The target is a TetR/AcrR family transcriptional regulator from Thermomonosporaceae.

Target sequence: MDGLLPGQRCARKESPSMHSVPRITGSLDQHRAAMRERILVAVREIMTADGVDKLSMAEVAGRSGVNRSVVYNYFADVRALLIAHAEHETARFTEELHRALENATAPTERITVYVRRQLADFAAHPQPAGPELATLLGPDGYKEMHAHVGPLGRLLTEIIQEGVDAGEFAPCDPAGTAHLVHACLGAERYPLGQGTRDLDETIDRVTTFVLRSLGAT

Starting minibinder: VETPEQLARRARASGGDSLRYQLRATKRFLRTYGDPDAYLDDEEARRSSRRLVAWLDRLERLL

Predicted complex (target, then binder):
Amino acid sequence: MDGLLPGQRCARKESPSMHSVPRITGSLDQHRAAMRERILVAVREIMTADGVDKLSMAEVAGRSGVNRSVVYNYFADVRALLIAHAEHETARFTEELHRALENATAPTERITVYVRRQLADFAAHPQPAGPELATLLGPDGYKEMHAHVGPLGRLLTEIIQEGVDAGEFAPCDPAGTAHLVHACLGAERYPLGQGTRDLDETIDRVTTFVLRSLGAT
Amino acid sequence: VETPEQLARRARASGGDSLRYQLRATKRFLRTYGDPDAYLDDEEARRSSRRLVAWLDRLERLL
């Protein structure tokens, strides 16, 4: 965002009269959004099928069906692709999770859905181990990537608070308990993505620990 | 949350090896990512994180 480069927020528009021609302006905005989405879908496909070692500007261009110069118009390098990929995947998962929660009203059920859906997502979307990812991104990039998980942390904290308020969970610090839950889930990401851990067993084990830690009976 | 002693007692009754694995994996995750509370970057969140690490260490030692 900064949606916007230095001084460029105003530079995109030349005159109010051109701005009043919605088809042209809207078509350019829609084209850029669609192209960005197309590139990030290609990133997801590479990461899921082939892994981060195959992620390059050239591979993304080939998979998305655009030339490399077009990709560079949206993303400066592989680090930028990885950071945007994390944001894109977090948004996708958050939307899917909200839909899965629509039919879960009790806090205990909502926690169970949260855990199951997150673990299933890790199994379906392999990612590099944390140390490898931190090496690829460096400290600043690693921090920027983690900035995109905030909405999930807030959602989990809210569900835990609801359970405490309803008497379903023992009194606790909801943000600190959400931190524990996310750490338990994060520990399973790499093994599940590698296929070295049974998904159903992992769901049962993690769900049991989380609910016991919350004092849910 | 329940105390480490309560959780350890329950885990030993129902299969402590699985929980011991989970605790070690969770601690490894926390050490690997450093401070996972980037969204909780304030003094209270840091204190909560230190308590979490200590809590996990204690639970693991009780198994």

Every structure and binding effect here is a model's prediction, not an experimental finding.

Round 1 pairs V1M, at the binder's N-terminus, with Y21W in helix 2. The variant is a keeper, predicted to bind far better, and becomes the parent for further replacements. V1 rested against the target's S213, whereas M1 reaches target T177 and forms a backbone hydrogen bond with P171. W21 still leans on the target's R197 and R205 but loses tyrosine's hydrogen bond to R197. Better anchoring of the terminus may explain the gain, though neither replacement is tested alone.

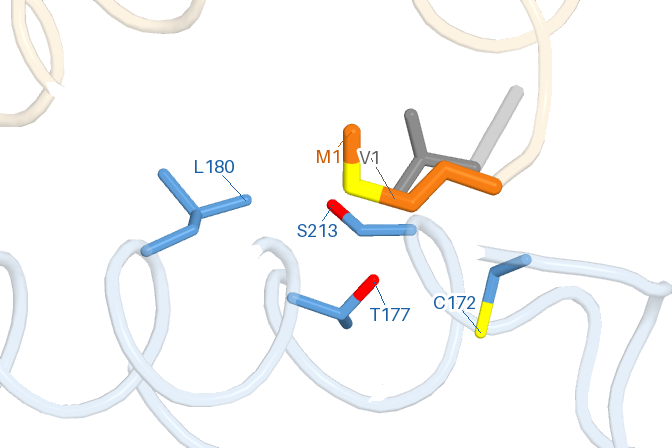
V1M with target C172, T177, L180 and S213; the old side chain is gray, the new one orange and the target's residues blue. These views use one predicted model apiece and draw its polar contacts as dashes; some don't hold up in repeat predictions, and the text doesn't count them.

Round 2 tries Q22L in helix 2 and S49Q in helix 4. Judged against the parent, the modelled hold is much looser. Q22 hydrogen-bonded to target R205 and lay against F209, while S49 only grazed H179. Leucine cannot make that hydrogen bond, a plausible cause, but the variant has no reliable pose to inspect.

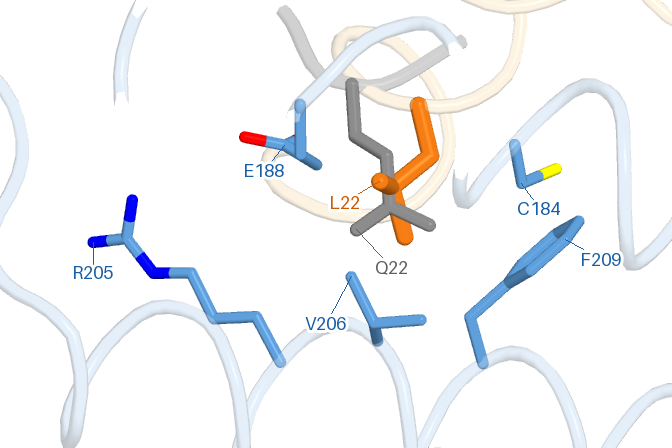
Q22L with target C184, E188, R205, V206 and F209.

With round 3's L30M in helix 2 and L56V and L59A in helix 4, predicted binding is far weaker than the parent's. The three leucines covered the target's H179, A183, L180 and F209. Shrinking two and making the other more flexible probably erodes this largely hydrophobic fit, and the model cannot place the binder with confidence.

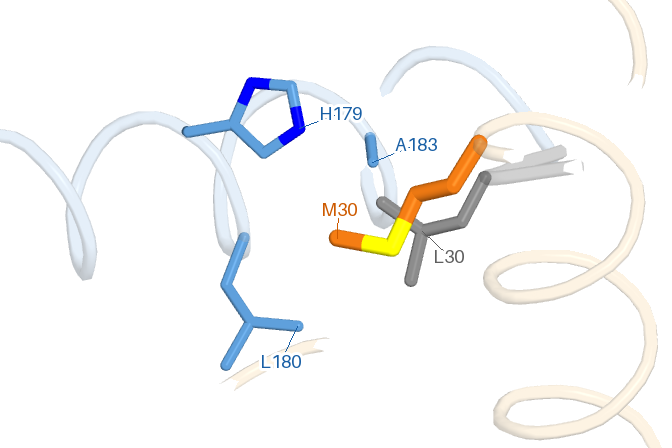
L30M with target H179, L180 and A183.

Round 4 combines L30N with A45K in helix 4, and is predicted to leave a much poorer binder. No dependable pose emerges. Asparagine puts a polar amide where leucine met target H179 and A183, and lysine adds bulk and charge where alanine skimmed H179. Either could be responsible.

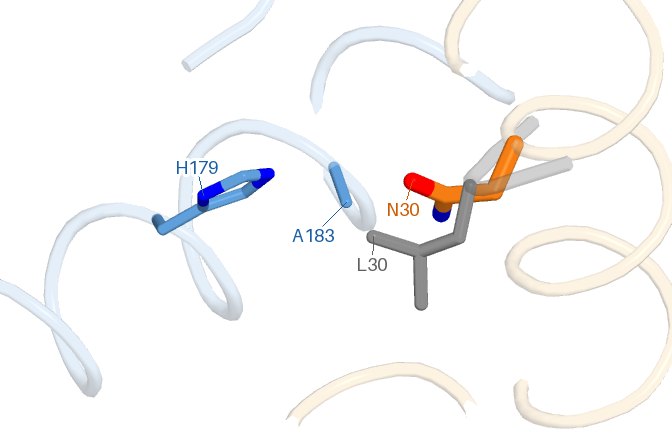
L30N beside target H179 and A183.

Bearing L23F and T26F, both in helix 2, the round 5 binder is expected to bind far less strongly. In the parent, L23 meets target F209, and T26 sits against the small A183 and C184. Two aromatic rings may overcrowd this face, although the variant's placement is too uncertain to confirm it.

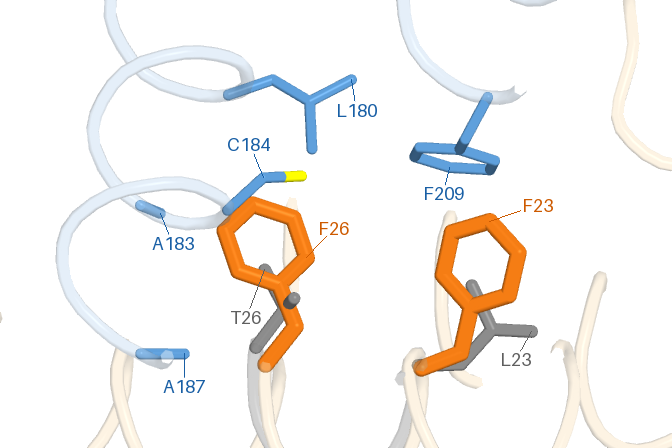
T26F and L23F laid onto the parent's pose, with target L180, A183, C184, A187 and F209.

Round 6 makes one replacement, E2L, in the N-terminal loop. Relative to the parent, the computed interaction is stronger, and L2 is carried forward. It keeps the backbone hydrogen bond to target S213 and the contact with G215, so an uncharged, hydrophobic side chain seems to suit this spot better than a carboxylate. Elsewhere, binder Y39 gains a contact with target Y142 while M1 loses its bond to P171, so the contacts alone give no clear explanation.

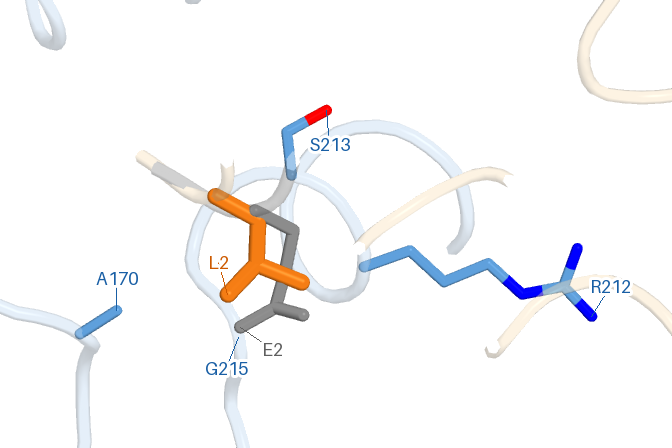
E2L with target A170, R212, S213 and G215.

Round 7 brings M1H, P36Y in helix 3, and L56W. This variant is dropped, with far worse predicted binding. In the parent, M1 touches target L180, P36 touches H146, and L56 brushes L180 and F209. The new aromatic side chains may fit poorly, but without a trustworthy pose the cause stays open.

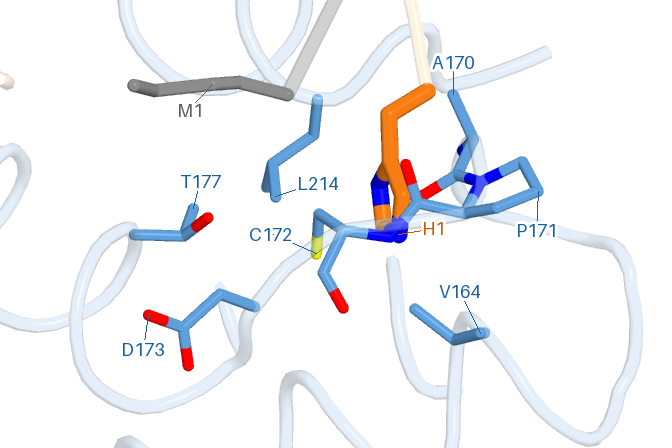
M1H laid onto the parent's pose, with target residues including P171, C172 and T177.

Round 8 tests S18G in helix 2. The predicted hold is neither firmer nor looser, and the parent stays. Serine and glycine both make only glancing contact with target R205, suggesting that the hydroxyl contributes little.

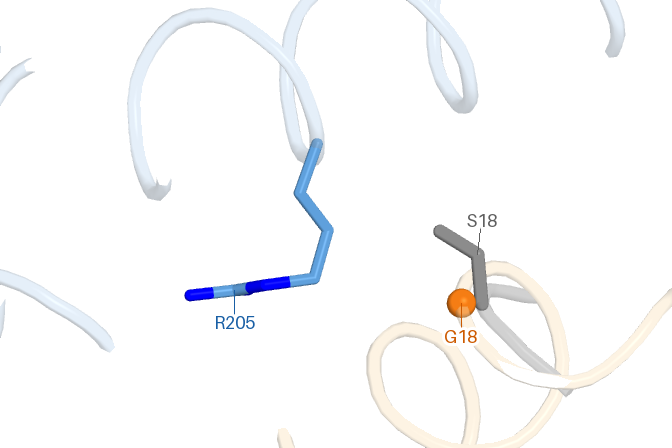
S18G beside target R205.

With L7P in helix 1, round 9's modelled binding is much weaker than the parent's. Leucine nestled against target R212 and S213, but proline finds no lasting contact. The binder's M1 also leaves target L180, and L2 loses both G215 and its hydrogen bond to S213. Proline lacks the backbone NH that a helix relies on, so it probably distorts helix 1 and dislodges the terminus.

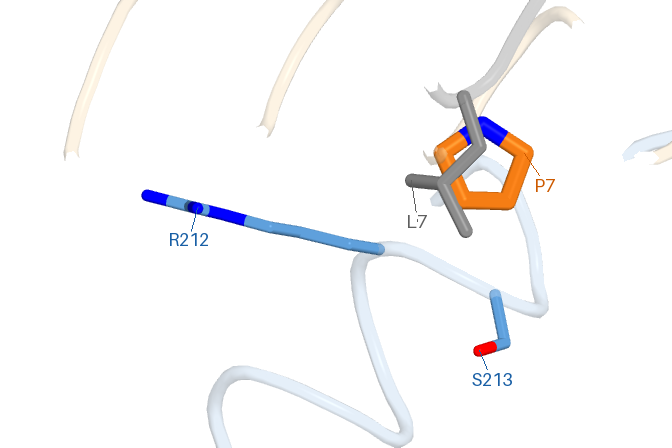
L7P with target R212 and S213.

Round 10, S18Q with L52Y in helix 4, is predicted to give a far poorer binder. Q18 settles against target R205, and Y52 trades H179 for G176 and a hydrogen bond to T177 while keeping L180. Meanwhile, binder L23 loses target F209, and binder S48 loses its hydrogen bond to H179. The new contacts may come at the expense of more valuable ones.

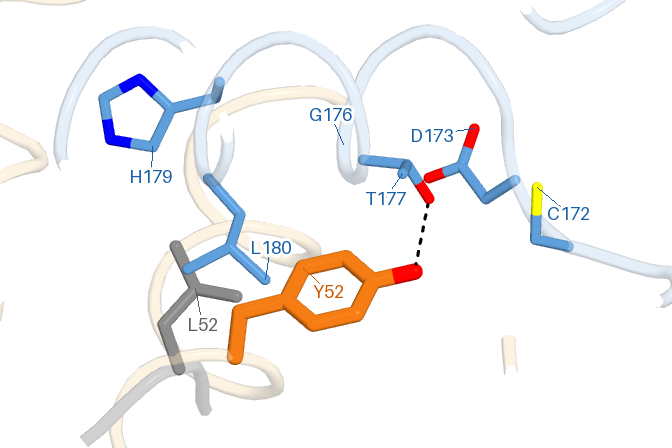
L52Y with target residues including G176, T177, H179 and L180.

Carrying L19F in helix 2, W21Y and L59I, the round 11 binder is computed to bind more strongly and becomes the parent. F19 keeps leucine's target partners, F209 and R212, and its ring may suit both an aromatic neighbor and arginine's flat, charged group. Restoring Y21 recovers the hydrogen bond to target R197, while I59 gives up F209. Binder M1 also regains its bond to target P171. The credit cannot be divided among the three replacements.

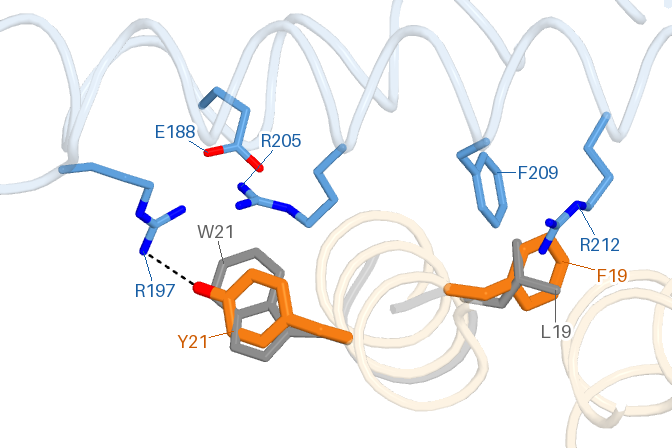
W21Y and L19F with target E188, R197, R205, F209 and R212.

Round 12 combines S18Q, Y39S in helix 3, and L52N. Together they make the predicted interaction neither stronger nor weaker, so the parent stands. Q18 hydrogen-bonds to target E201, N52 bonds to the backbone of target G176 while still touching L180, and binder D42 gains a salt bridge to target K143. S39, however, loses tyrosine's contact with target A134. Polar gains may simply offset lost packing and the cost of shedding water.

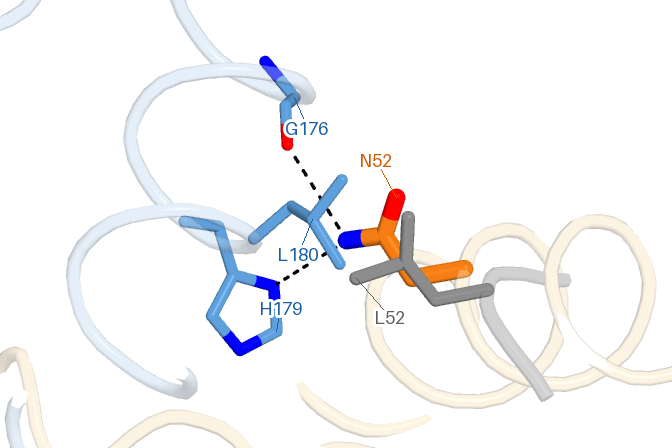
L52N with target G176, H179 and L180.

Round 13 tries M1Y, A11E in helix 1, and F19W. The variant is set aside, as it is expected to bind far worse. E11 gains a salt bridge to target R212, and W19 retains F209 and R212. Y1 keeps the backbone bond to target P171 but no longer lies against T177 and S213, and binder L2 loses its bond to S213. A loosened terminus may outweigh the new charge pair.

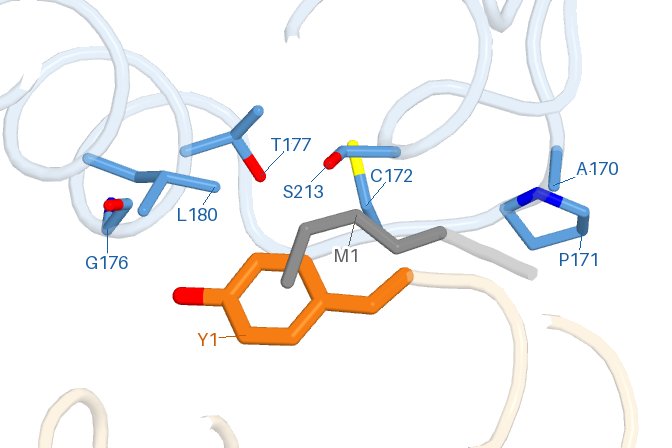
M1Y with target residues including P171, T177, L180 and S213.

Round 14 introduces M1I, Y21I and L52F. The modelled hold is about as firm as the parent's, and none is adopted. I1 reproduces methionine's contacts. I21 keeps target R205 but cannot hydrogen-bond to R197, and F52 keeps L180 while exchanging H179 for G176. Target H179 also loses binder L30 but gains a hydrogen bond with binder S49, so gains and losses may cancel.

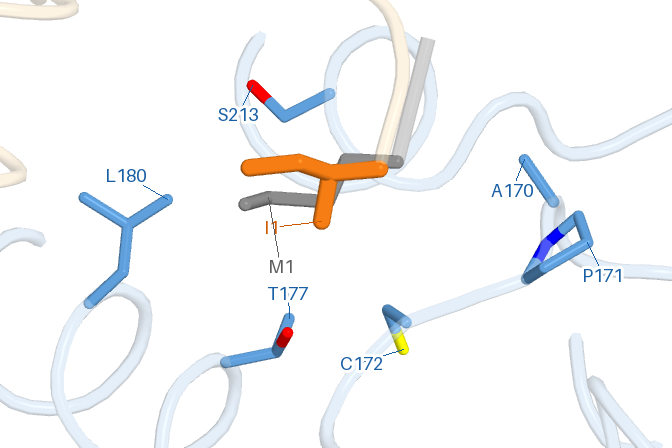
M1I with target residues including P171, T177 and S213.

With S18T, F19I and L56V in place, round 15's predicted binding is far weaker than the parent's. T18 makes fuller contact with target R205, but binder Q22 stops packing against that arginine. I19 keeps target F209 and loses R212, while V56 loses leucine's light touch on L180 and F209. All three new residues are beta-branched, which helices tend to disfavor, and that may compound the losses.

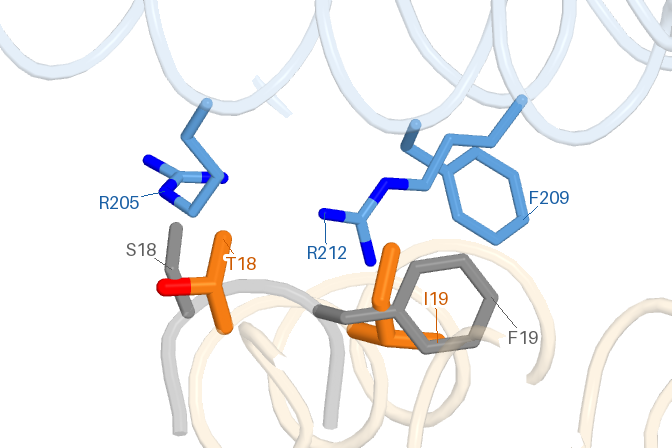
F19I and S18T with target R205, F209 and R212.

The best design overall is the round 11 variant, with a confidently modelled interface and far better predicted binding than the start. It carries V1M, E2L, L19F and L59I, with position 21 back to tyrosine.

Final sequence: MLTPEQLARRARASGGDSFRYQLRATKRFLRTYGDPDAYLDDEEARRSSRRLVAWLDRIERLL

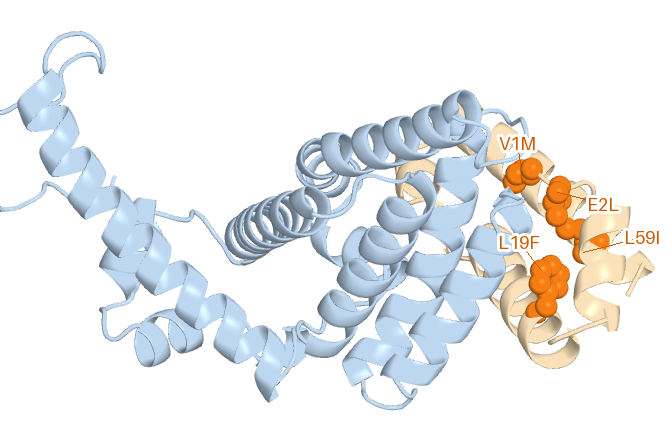
The whole final complex, with the target pale blue, the binder pale orange and side chains that differ from the start as orange spheres.

The predictions favor a binder whose helix 2 covers the target's nonpolar surface, with F19 and L23 on target F209, and T26, F29 and L30 around target A183. Alongside these, binder Y21 and Q22 supply hydrogen bonds to target R197 and R205, though a variant lacking Y21's bond holds level. From helix 4, L52 and W55 cover target L180, and S48 bonds to H179. At the N-terminus, the favored side chains are hydrophobic and non-aromatic: methionine or perhaps isoleucine at 1 and leucine at 2 and 7, with the backbone bonded to target P171 and S213.

Binder position 18 tolerates glycine, and 52 accepts asparagine or phenylalanine in the combinations tried. The clearest thing to avoid is proline at 7. With less certainty, because these replacements come in groups, the predictions also disfavor rings at 1, 23 and 26, removing Q22's amide, and replacing L30 or L56. An added hydrogen bond or salt bridge brings no predicted gain in the variants that give up established contacts along the way.